# A helical minibinder against a winged helix-turn-helix protein

The starting design is a 75-residue minibinder that lays its second and third helices against a winged helix-turn-helix domain-containing protein from Methylococcaceae.

Target sequence: MTKKLLSTNAGHQRERILAWLLTAPLTTLEARQKLDVLHPAARVMELQQAGKSIHTYWTTVETPLGKHRIAEYVLLSGGNHE

Starting binder: MTEIERFLEVAEEVLEFLEGVPVDPADRRAMKRIVRIVRESPDEETRLGYKDELRRMLAYYLEGHDPELLRRLLQ

A model of the two together, with the target as the first chain:
Amino acid sequence: MTKKLLSTNAGHQRERILAWLLTAPLTTLEARQKLDVLHPAARVMELQQAGKSIHTYWTTVETPLGKHRIAEYVLLSGGNHE
Amino acid sequence: MTEIERFLEVAEEVLEFLEGVPVDPADRRAMKRIVRIVRESPDEETRLGYKDELRRMLAYYLEGHDPELLRRLLQ
Repeated sequence: MTKKLLSTNAGHQRERILAWLLTAPLTTLEARQKLDVLHPAARVMELQQAGKSIHTYWTTVETPLGKHRIAEYVLLSGGNHE
Repeated sequence: MTEIERFLEVAEEVLEFLEGVPVDPADRRAMKRIVRIVRESPDEETRLGYKDELRRMLAYYLEGHDPELLRRLLQ
């Protein structure tokens, strides 16, 4: 039994991501915890291919266990209504 | 051989293994595309960032299947 039976609709995930990005940048952690999007890089790539002006910023976060790169997504001026 | 090249070798082994595992088709397509970005992007930060994301996606699907392959992936 998989955890993905109910929430794998990529279209709905992309809609949730875009709605968030209209108001604030989105990190990988926020996408997973607040938007129920487990693999936000894949969904953002789909939005970018569809013409959304989303820029990906990679930031390094250092923890006691090592360095990690976290994506932050930002919707730029000139979104999809143009 | 670079660390990215070693990682990609393992990542492709994992993708081959995952052909027998239930994987969301959209995620499977994205993981394959990300392999290309990590191999081919001219921007080092982009390559390293997507490498970390690909590791996370592959590890998610590999969980509970092949612990030795998972160990190699997480190195």

Binder helix 2 follows the target surface from H39 to Q49. Helix 3 stretches from target W58 and R69, both in strands, to the loop residues L38 and H39. All structures here are generated by a model, and effects on binding are predicted from them, not measured. Each variant is built on and compared with the baseline, the best design so far.

## Helix 3 and the target's strands

With L48D/E53K, computed binding goes down sharply. In the baseline, binder L48 rests against target R69, while binder E53 hydrogen-bonds to target T28 and touches A41 and W58. The variant cannot be placed reliably. Lost packing or reversed charge could be responsible, but the replacements are not tested separately.

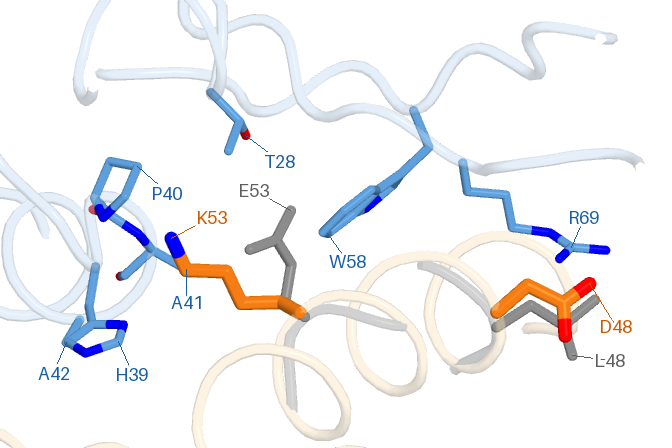
L48D/E53K laid onto the baseline pose near target T28, W58 and R69, with old side chains gray, new ones orange and target residues blue. The close-ups each come from a single predicted structure, whose polar contacts are dashed; the text counts only contacts that most of the models share.

D52N leaves computed binding about level, and the baseline stays. Binder D52 forms a salt bridge with target R69 and hydrogen-bonds to its backbone, whereas neutral asparagine hardly reaches it. A salt bridge appears between binder E53 and target R32, which may offset the loss.

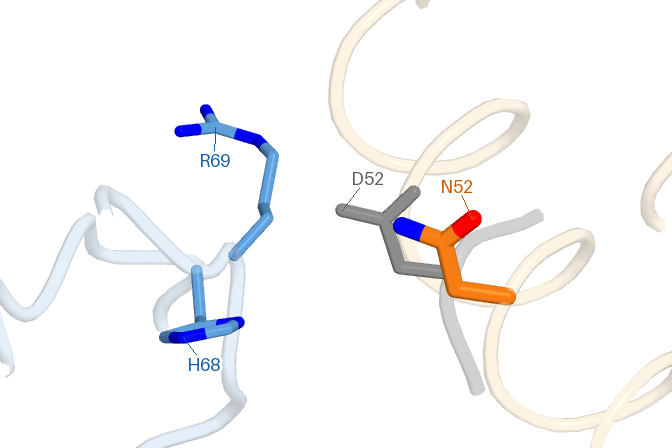
D52N beside target H68 and R69.

Y50P/M57F is expected to be a far weaker binder. Binder Y50 originally lies against target W58, and binder M57 against target H39; the variant has no dependable pose. Proline lacks the backbone NH that helical hydrogen bonding needs, although the bulkier phenylalanine could also contribute.

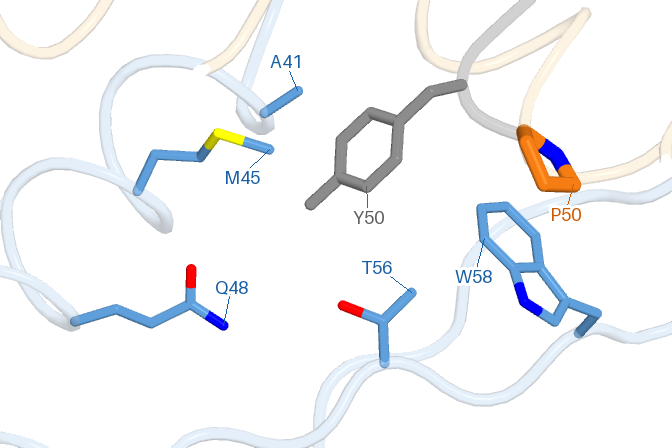
Y50P near target M45 and W58.

## Around target R43 and W58

Computed binding drops steeply with D27H. Binder D27, on helix 2, touches target H39 and forms a salt bridge with target R43. Histidine offers no negative charge, and losing that pairing plausibly explains why the variant's placement becomes uncertain.

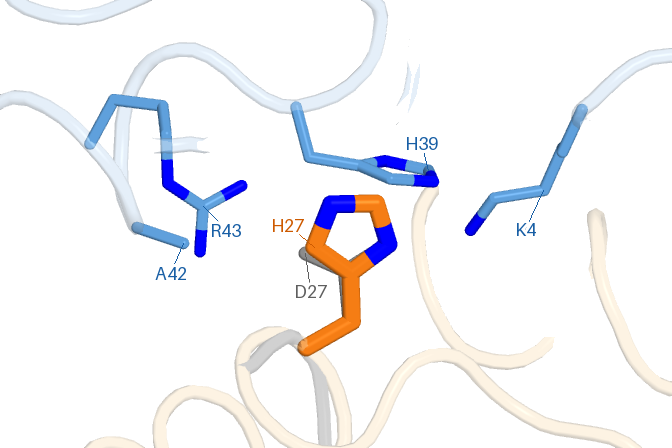
D27H laid onto the baseline pose near target H39 and R43.

E45W makes little difference to computed binding and is not kept. Both glutamate and tryptophan lean on target W58 from helix 3, so a large aromatic ring seems to bring no advantage here.

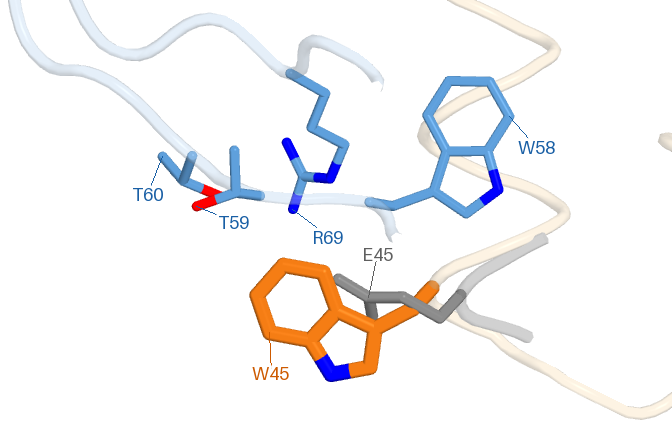
E45W beside target W58 and T60.

For A26V/M57Q, computed binding goes far down. Binder A26 only grazes target R43 and E46, and binder M57 meets target H39; the new contacts cannot be assigned with confidence. Valine suits helices less well than alanine, and glutamine is more polar than methionine, so either could be costly.

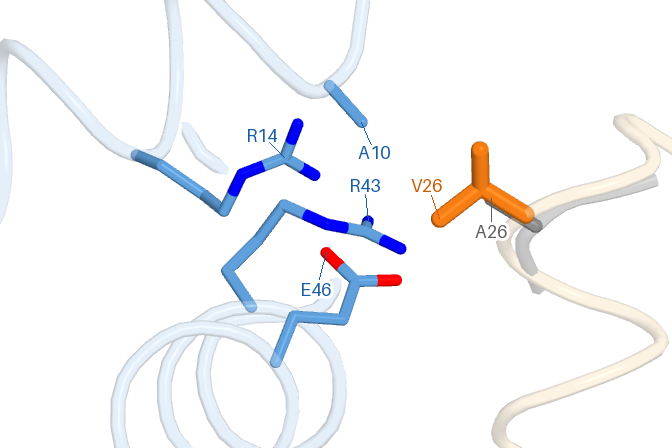
A26V near target R43 and E46.

E45I is expected to be a stronger binder and becomes the baseline. The side chain still contacts target W58. Since tryptophan brings no gain at this position, the benefit probably reflects how isoleucine's compact, nonpolar shape fits the target's ring.

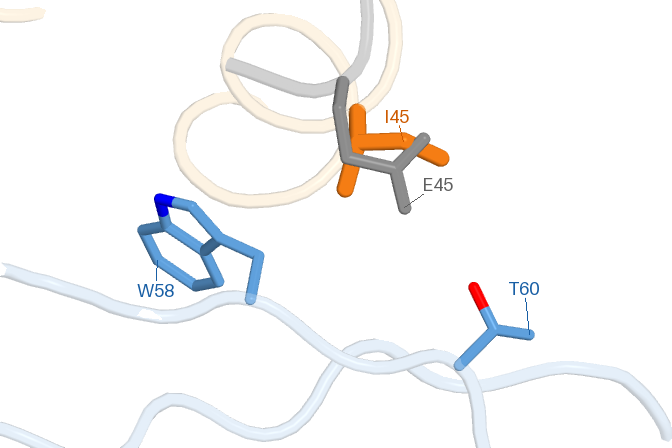
E45I beside target W58 and T60.

Next door, T46F sends computed binding down. Threonine only brushes target W58, while phenylalanine sits against it. The added contact does not explain the loss, but it shows that more contact need not improve a prediction.

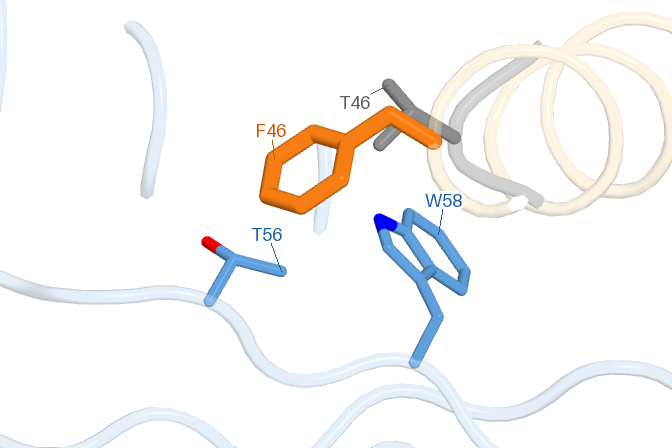
T46F near target T56 and W58.

## Target M45 and the middle of the interface

Computed binding goes up with E9V/I34L, and both replacements carry forward. Binder position 9, on helix 1, has no lasting target contact before or after. Leucine keeps isoleucine's contact with target M45, and binder T46 now settles against target W58. A small adjustment in fit is possible, but neither replacement can be credited alone.

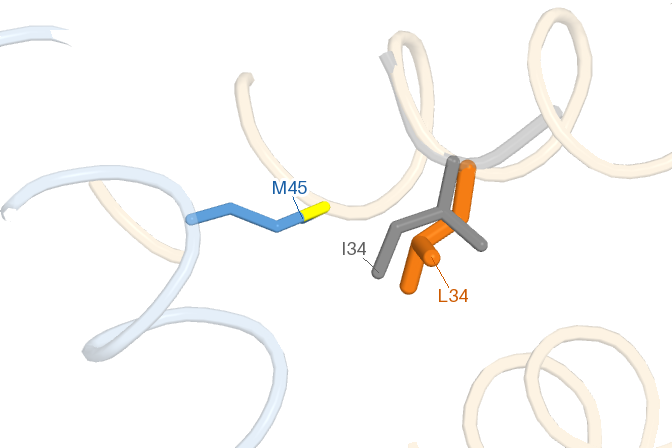
I34L beside target M45.

I45L/G49M lowers computed binding greatly. In the baseline, binder I45 contacts target W58, and binder G49 skims target W58 and R69. No reliable arrangement emerges for the variant. Methionine may need room that glycine does not, or leucine's different branching may spoil the fit.

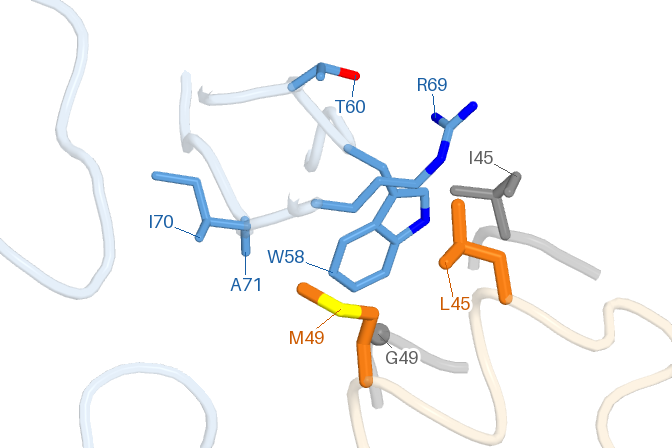
I45L/G49M near target W58, T60 and R69.

R56D is expected to be a weaker binder. Binder R56 lies against target R32 despite their shared positive charge, and aspartate replaces this arrangement with a salt bridge. Charge alone would suggest a gain. Perhaps packing by the long arginine matters more, or aspartate's poor helix preference outweighs the attraction.

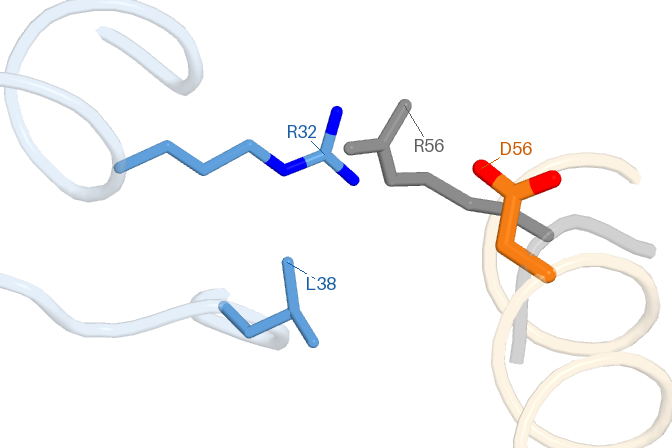
R56D near target R32 and L38.

With R33E/G49A, computed binding falls a long way. Binder R33 rests on target M45 and hydrogen-bonds to target Q49, contacts that a shorter, acidic side chain may not preserve. The variant's pose is unresolved. Binder G49 is again enlarged, so crowding near target W58 and R69 is another possibility.

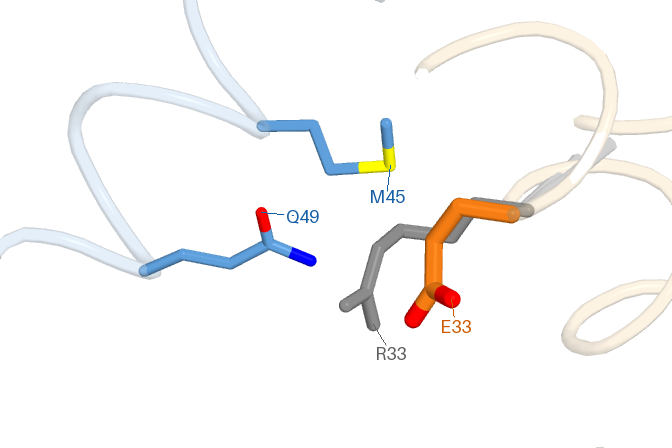
R33E beside target M45 and Q49.

L34M/H65E raises computed binding and becomes the baseline. Where binder L34 meets target M45, methionine also reaches target A41 and A42, although binder T46 loses its packing against target W58. Binder position 65, in a loop, makes no steady contact in either form. Flexible methionine plausibly fills the nonpolar patch better, but a contribution from H65E cannot be excluded.

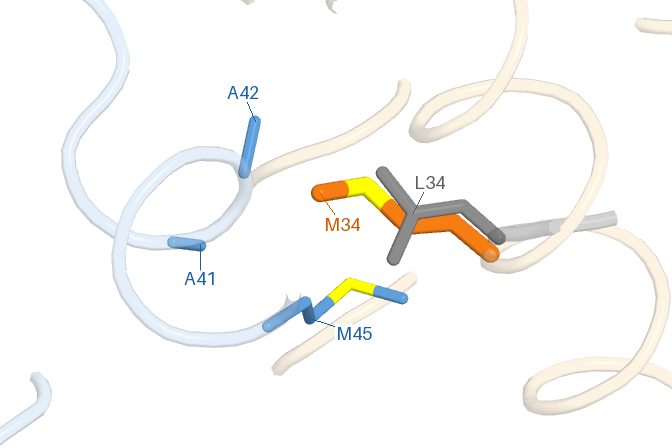
L34M beside target A41, A42 and M45.

## The charged edges of the interface

Computed binding is essentially unchanged by A26D/V35A, which is not retained. Binder A26 scarcely touches the target. Aspartate forms a salt bridge with target R14 but also approaches the negative target E46, so attraction and repulsion may cancel. Neither side chain at binder position 35 contacts the target consistently.

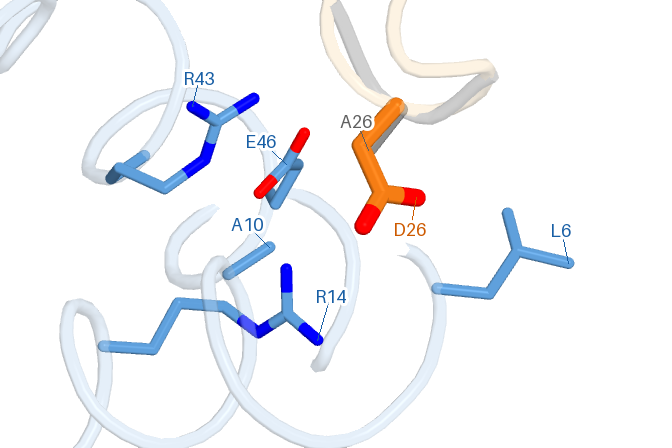
A26D near target R14, R43 and E46.

D52S takes computed binding down. Serine gives up the salt bridge and backbone hydrogen bond to target R69, even as binder K51 ceases to sit near that like charge. Asparagine's loss of these bonds is tolerated in the starting design, where a bridge between binder E53 and target R32 newly forms. The present baseline already has that bridge, so the same compensation may be unavailable.

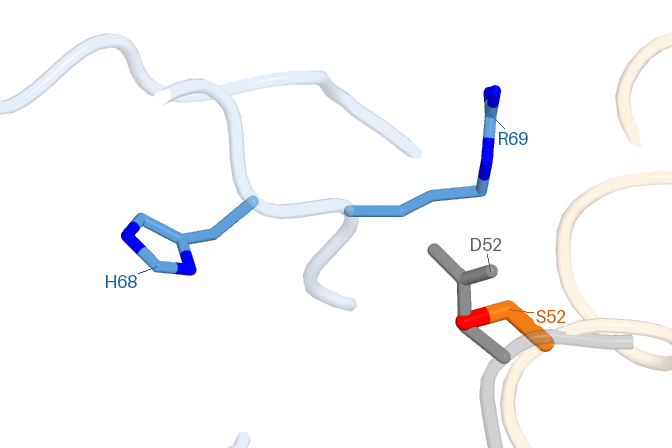
D52S beside target H68 and R69.

D24Y/K51R is expected to be a much weaker binder. Binder loop position 24 trades a faint contact with target T8 for faint ones with target K4 and L6. Binder position 51 remains positive near target R69, and binder R33 stops packing against target Q49. These modest shifts do not readily explain so large a drop.

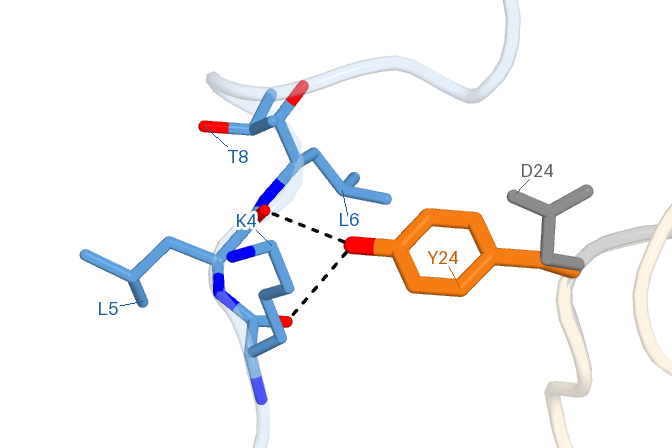
D24Y near target K4, L6 and T8.

## The interface as a whole

The best design carries E9V/I34M/E45I/H65E, with position 34 passing through leucine along the way. It is expected to be a far stronger binder than the starting design.

Final binder: MTEIERFLVVAEEVLEFLEGVPVDPADRRAMKRMVRIVRESPDEITRLGYKDELRRMLAYYLEGEDPELLRRLLQ

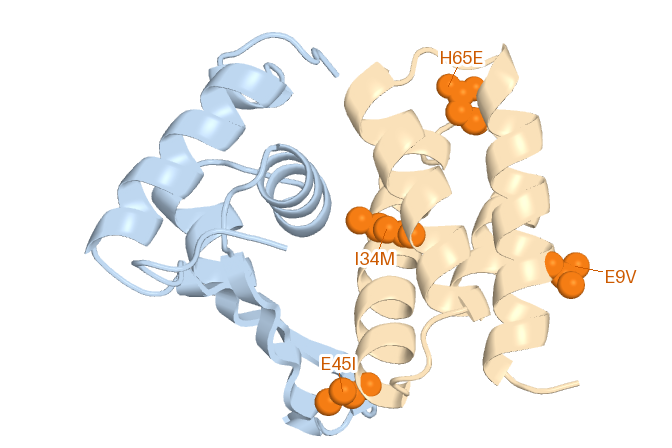
The final complex, with the target pale blue, the binder pale orange and side chains that differ from the start as orange spheres.

The predictions favor well-fitted nonpolar side chains on two target patches. On target A41, A42 and M45, the best design places flexible binder M34, supported by small A30 and by R33, which also hydrogen-bonds to target Q49. Against target W58 it places compact binder I45, the only replacement that helps when tested alone, together with aromatic Y50. Binder M57 and Y60 extend the packing to target H39.

They also favor acidic binder residues facing particular target arginines: D27 with R43, D52 with R69 and E53 with R32. Single replacements support D27 most clearly and D52 depending on context. Charge matching is not a general rule, since binder R56 does better than aspartate beside target R32.

The predictions argue against histidine at binder position 27, phenylalanine at 46, serine at 52 and aspartate at 56. More tentatively, because the evidence comes from paired replacements, they discourage putting proline in helix 3, enlarging binder G49, replacing M57, or reversing the charge of R33 or E53.